# Reshaping a minibinder against Immunity protein 74

The target is Immunity protein 74, from Bacteroidota.

Target sequence: MKVEYSILTPSTMKIIVDNKKEMYIQGEGTTEPKFYADIDSIKNWEPPYEQEPITENEKKEIISSIEKASKKGKIPIIFD

Starting binder: QERKRVSKEGAKTDEDLKDFVIFLSYMLENEDAVEPKGKWVDELIKIFEQMVKENPDSKYKKEALELLKLLQ

This is the structural model for those sequences.
Amino acid sequence: MKVEYSILTPSTMKIIVDNKKEMYIQGEGTTEPKFYADIDSIKNWEPPYEQEPITENEKKEIISSIEKASKKGKIPIIFD
Amino acid sequence: QERKRVSKEGAKTDEDLKDFVIFLSYMLENEDAVEPKGKWVDELIKIFEQMVKENPDSKYKKEALELLKLLQ
């Protein structure tokens, strides 16, 4: 599974899985700096994949991949 | 949990503008991450313009205006 992400605003993050499935999730940027991503905003893929459920394993892999990758970047991501 | 939240709905104080400028600067340093621009940039510009309008005498106004130029 290839997971990419981008912080779009101080409250919004984009997630891309396998270069095809996308979702936008909510969060909160801080001046530490960090971005606290809201786990409960992980709901549905964007069209055309909105009918595919996000499995618990898929969700865990997405979270783990982003938290790990963001430790190397300017803004660490923390899902809570 | 000692964190300063960045306002997403406009600045109420000079500190709100400062916090937004700081976070946006970090976001721009992450420009190489995959991100769509278009409508999200327009949203950031709108928020920024409102914050400056609400805090015309802020010492952070110059930095905010410089970041607005970079977004355009």

All structures and outcomes described here are computed predictions, plausible but not confirmed by measurement.

## The binder's helices and the loop between them

Round 1 makes the swap E43I, replacing an acid in the binder's second helix with a branched hydrophobic side chain. The starting design, our first incumbent, has no reliable placement on the target, so E43 has no known partner. Predicted binding is weaker. The variant cannot be placed either, which leaves the loss unexplained, and E43 stays.

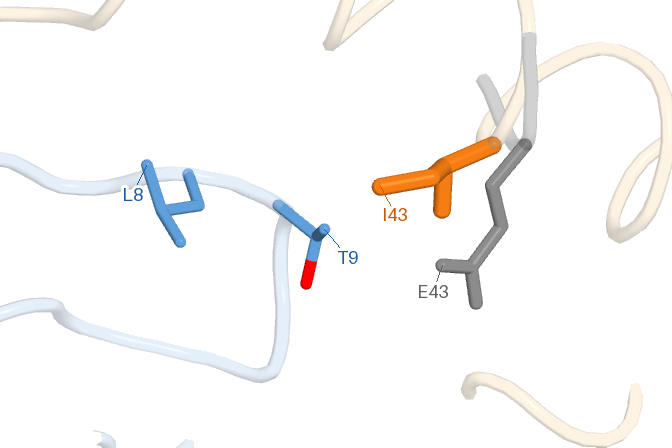
The E43I swap, with the old side chain in gray, the new one in orange, and target residues L8 and T9 in blue. Dashes in these pictures mark polar contacts in a single prediction; only those that persist from model to model count as bonds in the text.

Round 2 removes two binder acids, with D19L in the first helix and E35T in the connecting loop. Neither has an assignable contact. The pair comes out behind in the prediction and is dropped. The binder's position remains uncertain, and either swap could be responsible.

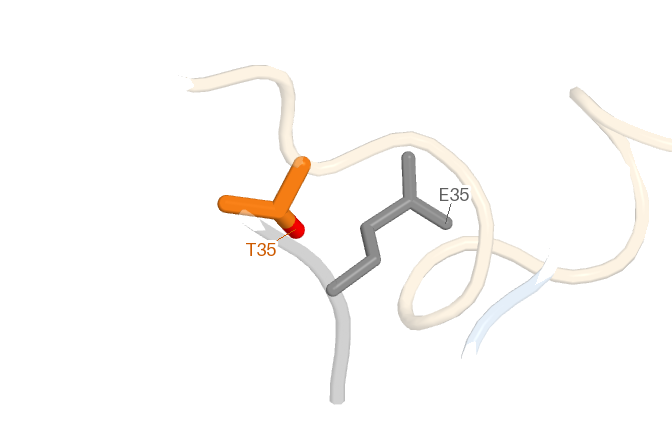
The E35T swap, with the old binder laid onto the new pose and no target residue near enough to draw.

In round 3, E29D shortens an acid at the end of the binder's first helix, again with no established partner. Predicted binding is essentially unchanged, and the incumbent stands. No dependable complex emerges, though a small effect is unsurprising for a swap that preserves charge.

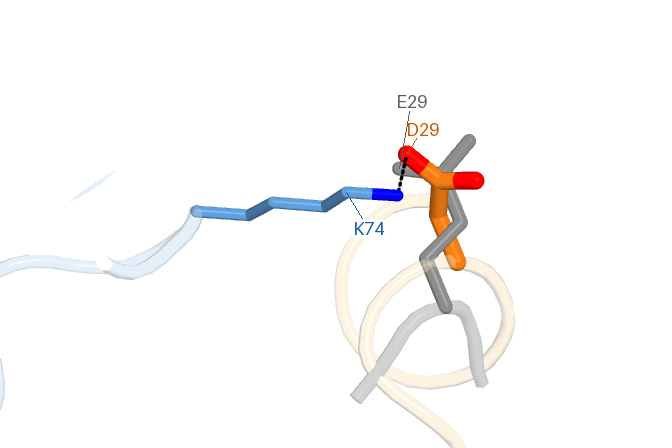
The E29D swap beside target K74.

## The N-terminal segment and the first helix

Round 4 combines V6A, which trims a side chain in the binder's N-terminal segment, with F23W, which enlarges a ring in its first helix. What the old residues touch is unresolved. Together the swaps are predicted to impair binding, and both are discarded. With no trustworthy geometry, the cost of the smaller side chain cannot be separated from that of the larger.

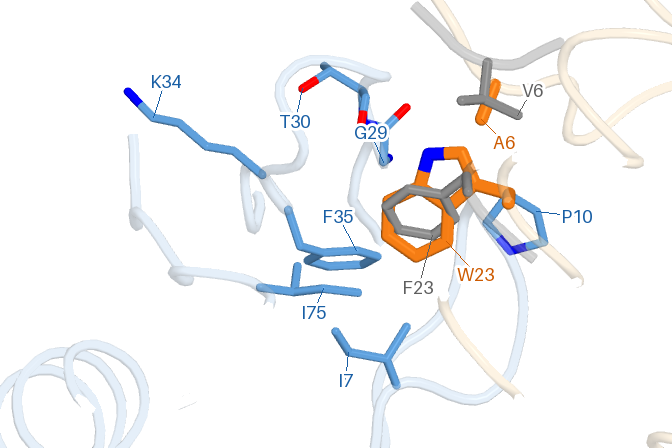
The F23W and V6A swaps among target residues including I7, P10, G29 and I75.

Round 5 reverses a charge near the binder's N-terminus with R3E; the arginine has no defined contacts. The variant comes out level in the prediction and is not kept. It can, however, be placed on the target, where E3 hydrogen-bonds to target T30 and Y36 and rests against T30 and E32. Repulsion from the nearby, equally negative E32 may offset those bonds.

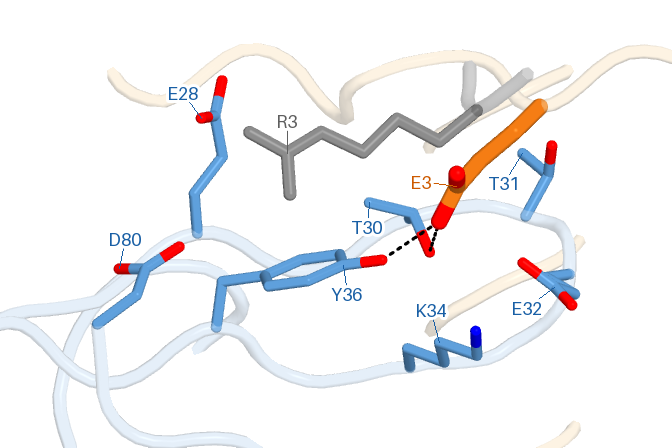
The R3E swap with target residues including E28, T30, E32 and Y36.

Round 6 tries F23Y alone, adding a hydroxyl to the binder ring whose surroundings are still undefined. The modelled interaction gets weaker, so phenylalanine remains. There are no reliable contacts to inspect, but the result suggests that this position dislikes extra bulk or polarity, which would also fit the round containing F23W.

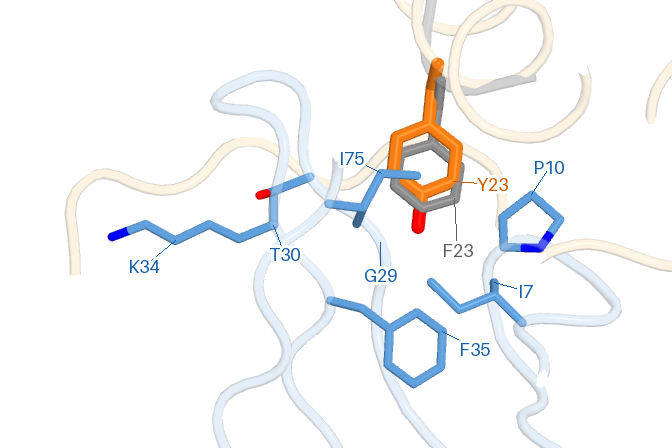
The F23Y swap with target residues including I7, P10, G29 and I75.

Round 7 revisits the binder's unplaced arginine with R3N, a shorter, neutral amide. Predicted binding hardly moves, and the starting design remains the incumbent. This variant has no settled position on the target. Positive, negative and neutral residues fare alike here, so charge at position 3 seems not to be limiting at this stage.

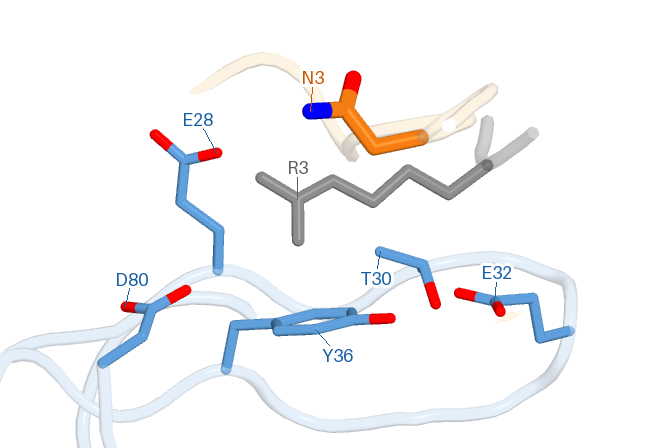
The R3N swap near target E28, T30, E32, Y36 and D80.

## Along the target's strands

Round 8 makes W40D in the binder's second helix, exchanging a large aromatic residue with no known partner for a small acid. The swap is predicted to improve binding, and the variant becomes the incumbent.

The binder now sits in a well-defined position. Its D40 forms a salt bridge with target K14, hydrogen-bonds to target Y24 and lies against target L8. The likely reason is chemical complementarity: a carboxylate can pair with both a lysine's positive charge and a tyrosine's hydroxyl, whereas tryptophan offers mostly nonpolar surface.

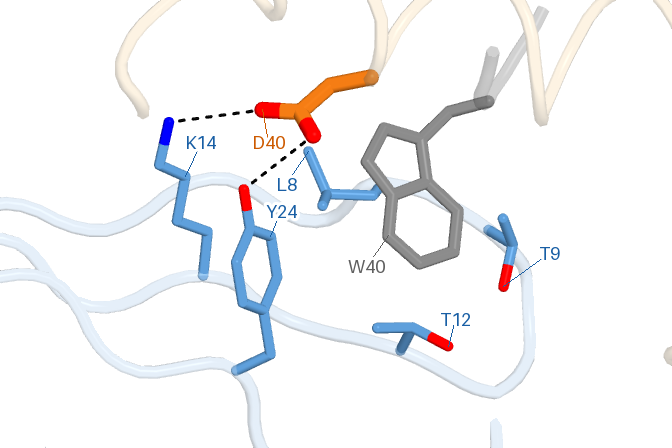
The W40D swap with target L8, T9, T12, K14 and Y24.

Round 9 turns to the binder's connecting loop with A33N, where alanine touches target Y5. Predicted binding is stronger, and N33 is carried forward alongside D40.

The asparagine lies along target S6 and I7 and hydrogen-bonds to the backbone of I7. Binder D32 and V34 also gain contact with target Y5, while binder R3 loses its contact with target E32. An amide suits the exposed backbone groups of a strand, and here it probably helps seat the surrounding loop as well.

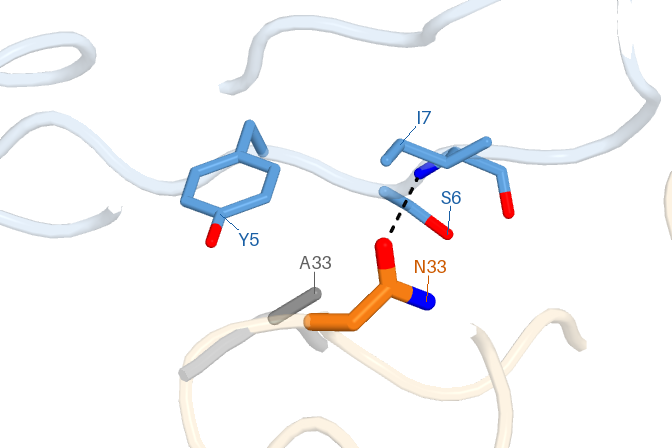
The A33N swap beside target Y5, S6 and I7.

Round 10 puts amides in place of two hydrophobic binder residues, with F23Q and V34N. In the incumbent, F23 nestles among target I7, P10, G29, P33 and I75. V34 touches target E4, Y5 and I16, and its backbone hydrogen-bonds to target S6 and the backbone of Y5.

The modelled interaction gets far weaker, and the pair is rejected. The binder can no longer be positioned reliably. Polar groups probably pay heavily for giving up water against these largely nonpolar patches, although the round cannot show how much each swap contributes.

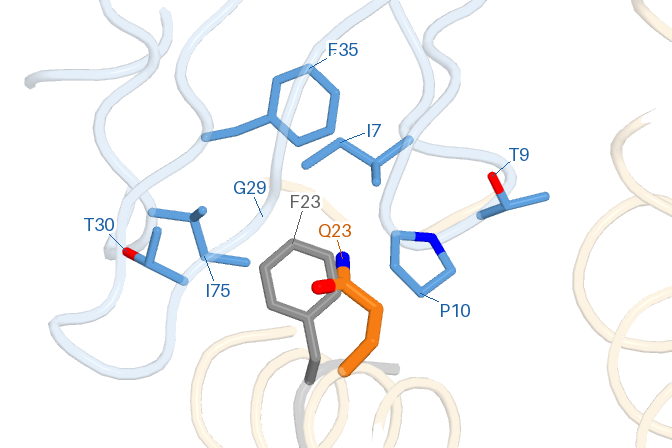
The F23Q swap among target residues including I7, P10, G29 and I75.

## Around the target's K74 and I75 loop

Round 11 pairs R5K with Y26A. Binder R5 makes a salt bridge with target E28, while Y26, in the binder's first helix, leans on target P33 and I75. This design comes out ahead in the prediction, and both swaps enter the incumbent.

K5 preserves the salt bridge, and A26 keeps I75 but no longer reaches P33. These contacts do not explain the gain. The tyrosine may fit awkwardly, or the lysine may sit more comfortably than arginine, but neither swap is tested alone.

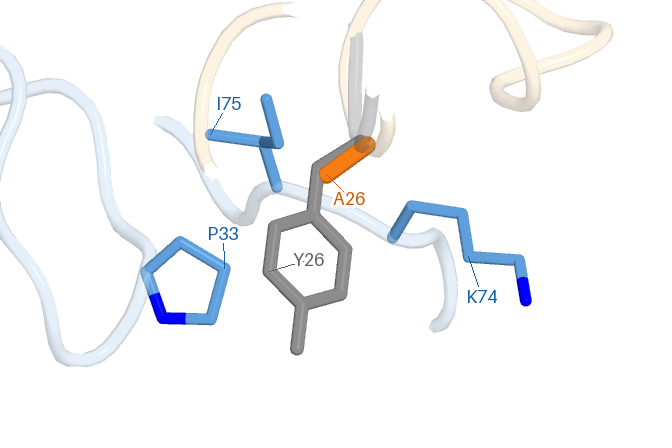
The Y26A swap facing target P33, K74 and I75.

Round 12 makes A26L and D32N. The binder's alanine touches target I75, and its loop aspartate touches target Y5. The modelled interaction gets stronger, making this the new incumbent.

L26 spans target P33, K74 and I75, while N32 keeps Y5 and adds a hydrogen bond to the backbone of target A69. Elsewhere, binder R3 regains target E32 and binder F23 loses target P33. Both swaps have a plausible role: leucine covers more of the patch than alanine without a rigid ring, and asparagine can donate a hydrogen bond where a charged aspartate cannot.

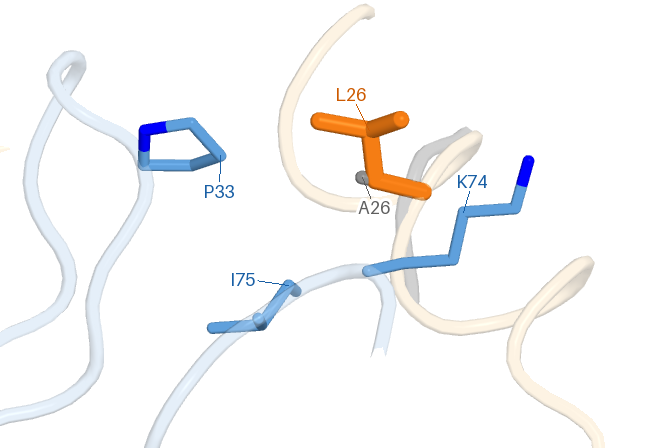
The A26L swap facing target P33, K74 and I75.

In round 13, N30D introduces an acid at a binder loop position that rests against target K74. Predicted binding stays about the same, so N30 is retained. D30 touches target G73 and K74 and hydrogen-bonds to the K74 backbone, but binder N32 loses its bond to target A69. The gain and the loss may simply cancel, which is a reason to inspect the neighbours of any swap.

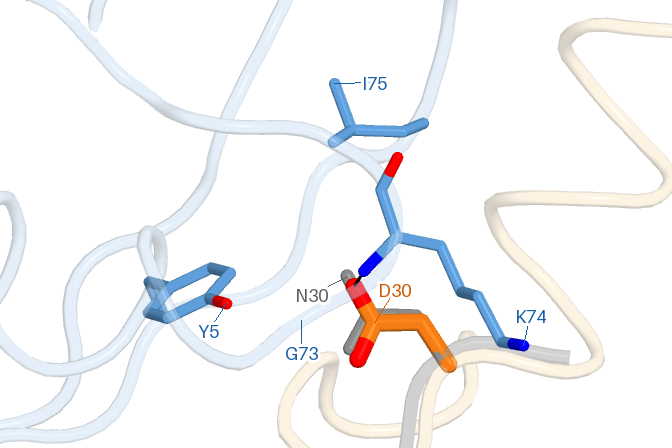
The N30D swap with target Y5, G73, K74 and I75.

## The binder's second helix, loop and N-terminal segment

Round 14 adds a positive charge to the binder's second helix with Q50K. The glutamine makes no lasting contact with the target. The prediction shows no real difference, and the incumbent holds. Lysine finds no consistent partner either, so this position probably lies outside the interface.

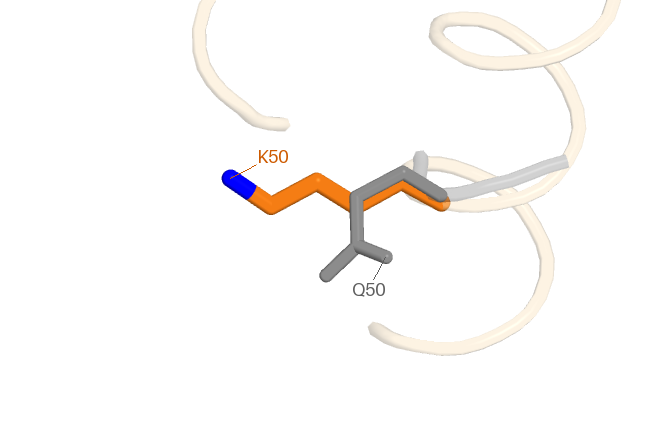
The Q50K swap, with no target residue close enough to draw.

Round 15 changes the binder's first residue, which only grazes target T31, with Q1R. The two designs are roughly tied in the prediction, and Q1 stays. R1 does form a salt bridge with target E32, and binder E29 gains contact with target K74. An exposed charge pair at a mobile chain end may earn too little to repay the cost of holding it in place.

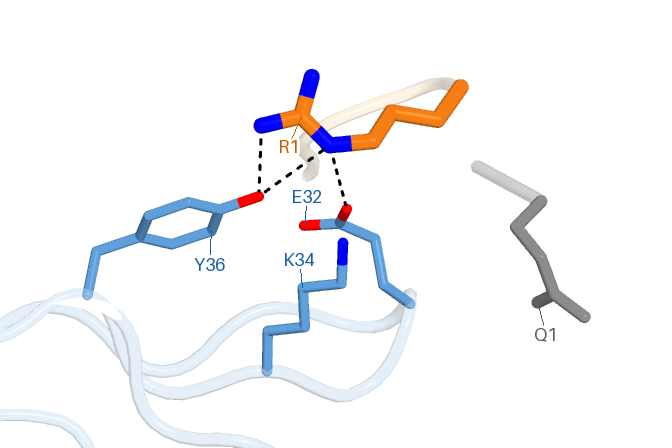
The Q1R swap near target E32, K34 and Y36, with the old binder laid onto the new pose.

Round 16 introduces two hydrophobic side chains, with E2L and N30W. Binder E2 brushes target T31 and E32, and binder N30 lies against target K74. Predicted binding is much weaker, and neither swap is kept.

The complex loses its defined arrangement, leaving no new contacts to read. Since position 30 tolerates the similarly sized aspartate, tryptophan may be too bulky there, but a contribution from E2L cannot be excluded.

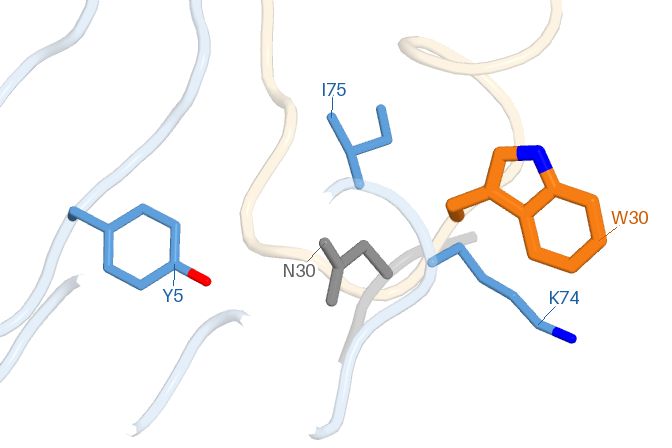
The N30W swap with target Y5, K74 and I75.

Round 17 makes K8S in the binder's N-terminal segment, where lysine lies against target P10 and S11. The swap is predicted to improve binding and joins the incumbent. S8 keeps the contact with P10 and hydrogen-bonds to S11. A short hydroxyl side chain probably suits this close approach to the target's loop better than a long, flexible, charged one.

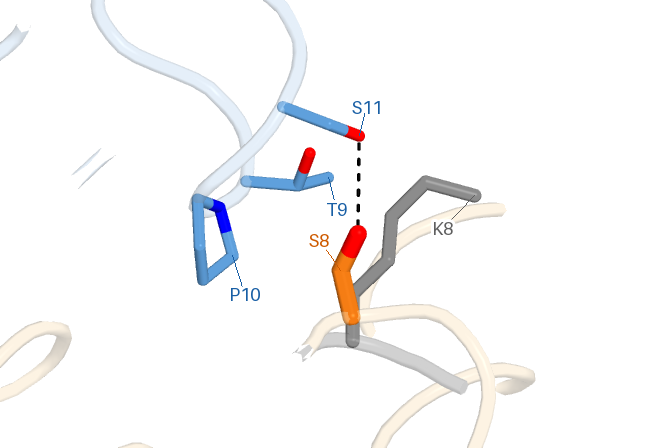
The K8S swap beside target T9, P10 and S11.

## The whole interface

The best design overall carries R5K, K8S, Y26L, D32N, A33N and W40D. It comes out far ahead of the start in the prediction, and its interface is modelled with confidence.

Final binder: QERKKVSSEGAKTDEDLKDFVIFLSLMLENENNVEPKGKDVDELIKIFEQMVKENPDSKYKKEALELLKLLQ

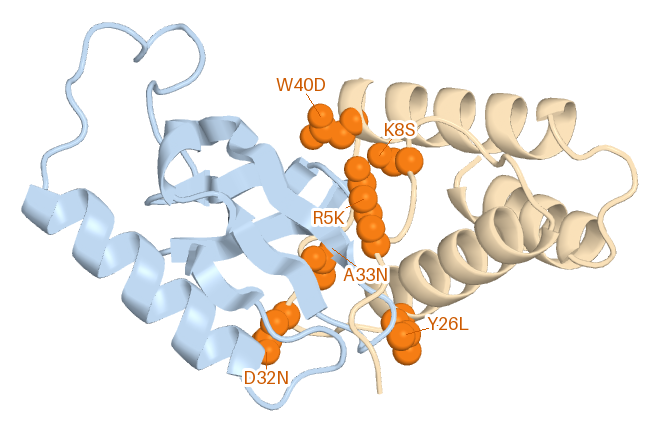
The final complex, with the target in pale blue, the binder in pale orange, and side chains that differ from the start as orange spheres.

The predictions favor a binder with a hydrophobic centre. Binder F23 covers target I7, P10, G29 and I75, binder L26 meets target P33, K74 and I75, and binder V34 lies on target Y5 and I16. Binder F20, L24 and M27 extend this surface, though they are never varied. Backbone pairing adds to it, joining binder K4, V6 and V34 to target T31, G29 and Y5, respectively.

Around that centre, the predictions favor short polar side chains with specific partners. The clearest cases, each tested alone, are an acid at binder position 40 for target K14 and Y24, an amide at 33 for the backbone of target I7, and a small hydroxyl at 8 for target S11. The amide at 32, leucine at 26 and lysine at 5 have support only from paired swaps.

Changing the charge at binder positions 1, 3, 30 or 50 brings no predicted benefit, even where new bonds appear. The single swaps to avoid are F23Y and E43I. Paired results also argue against making 23 and 34 polar, enlarging 23 while trimming 6, replacing the acids at 19 and 35, and putting bulky hydrophobic residues at 2 and 30.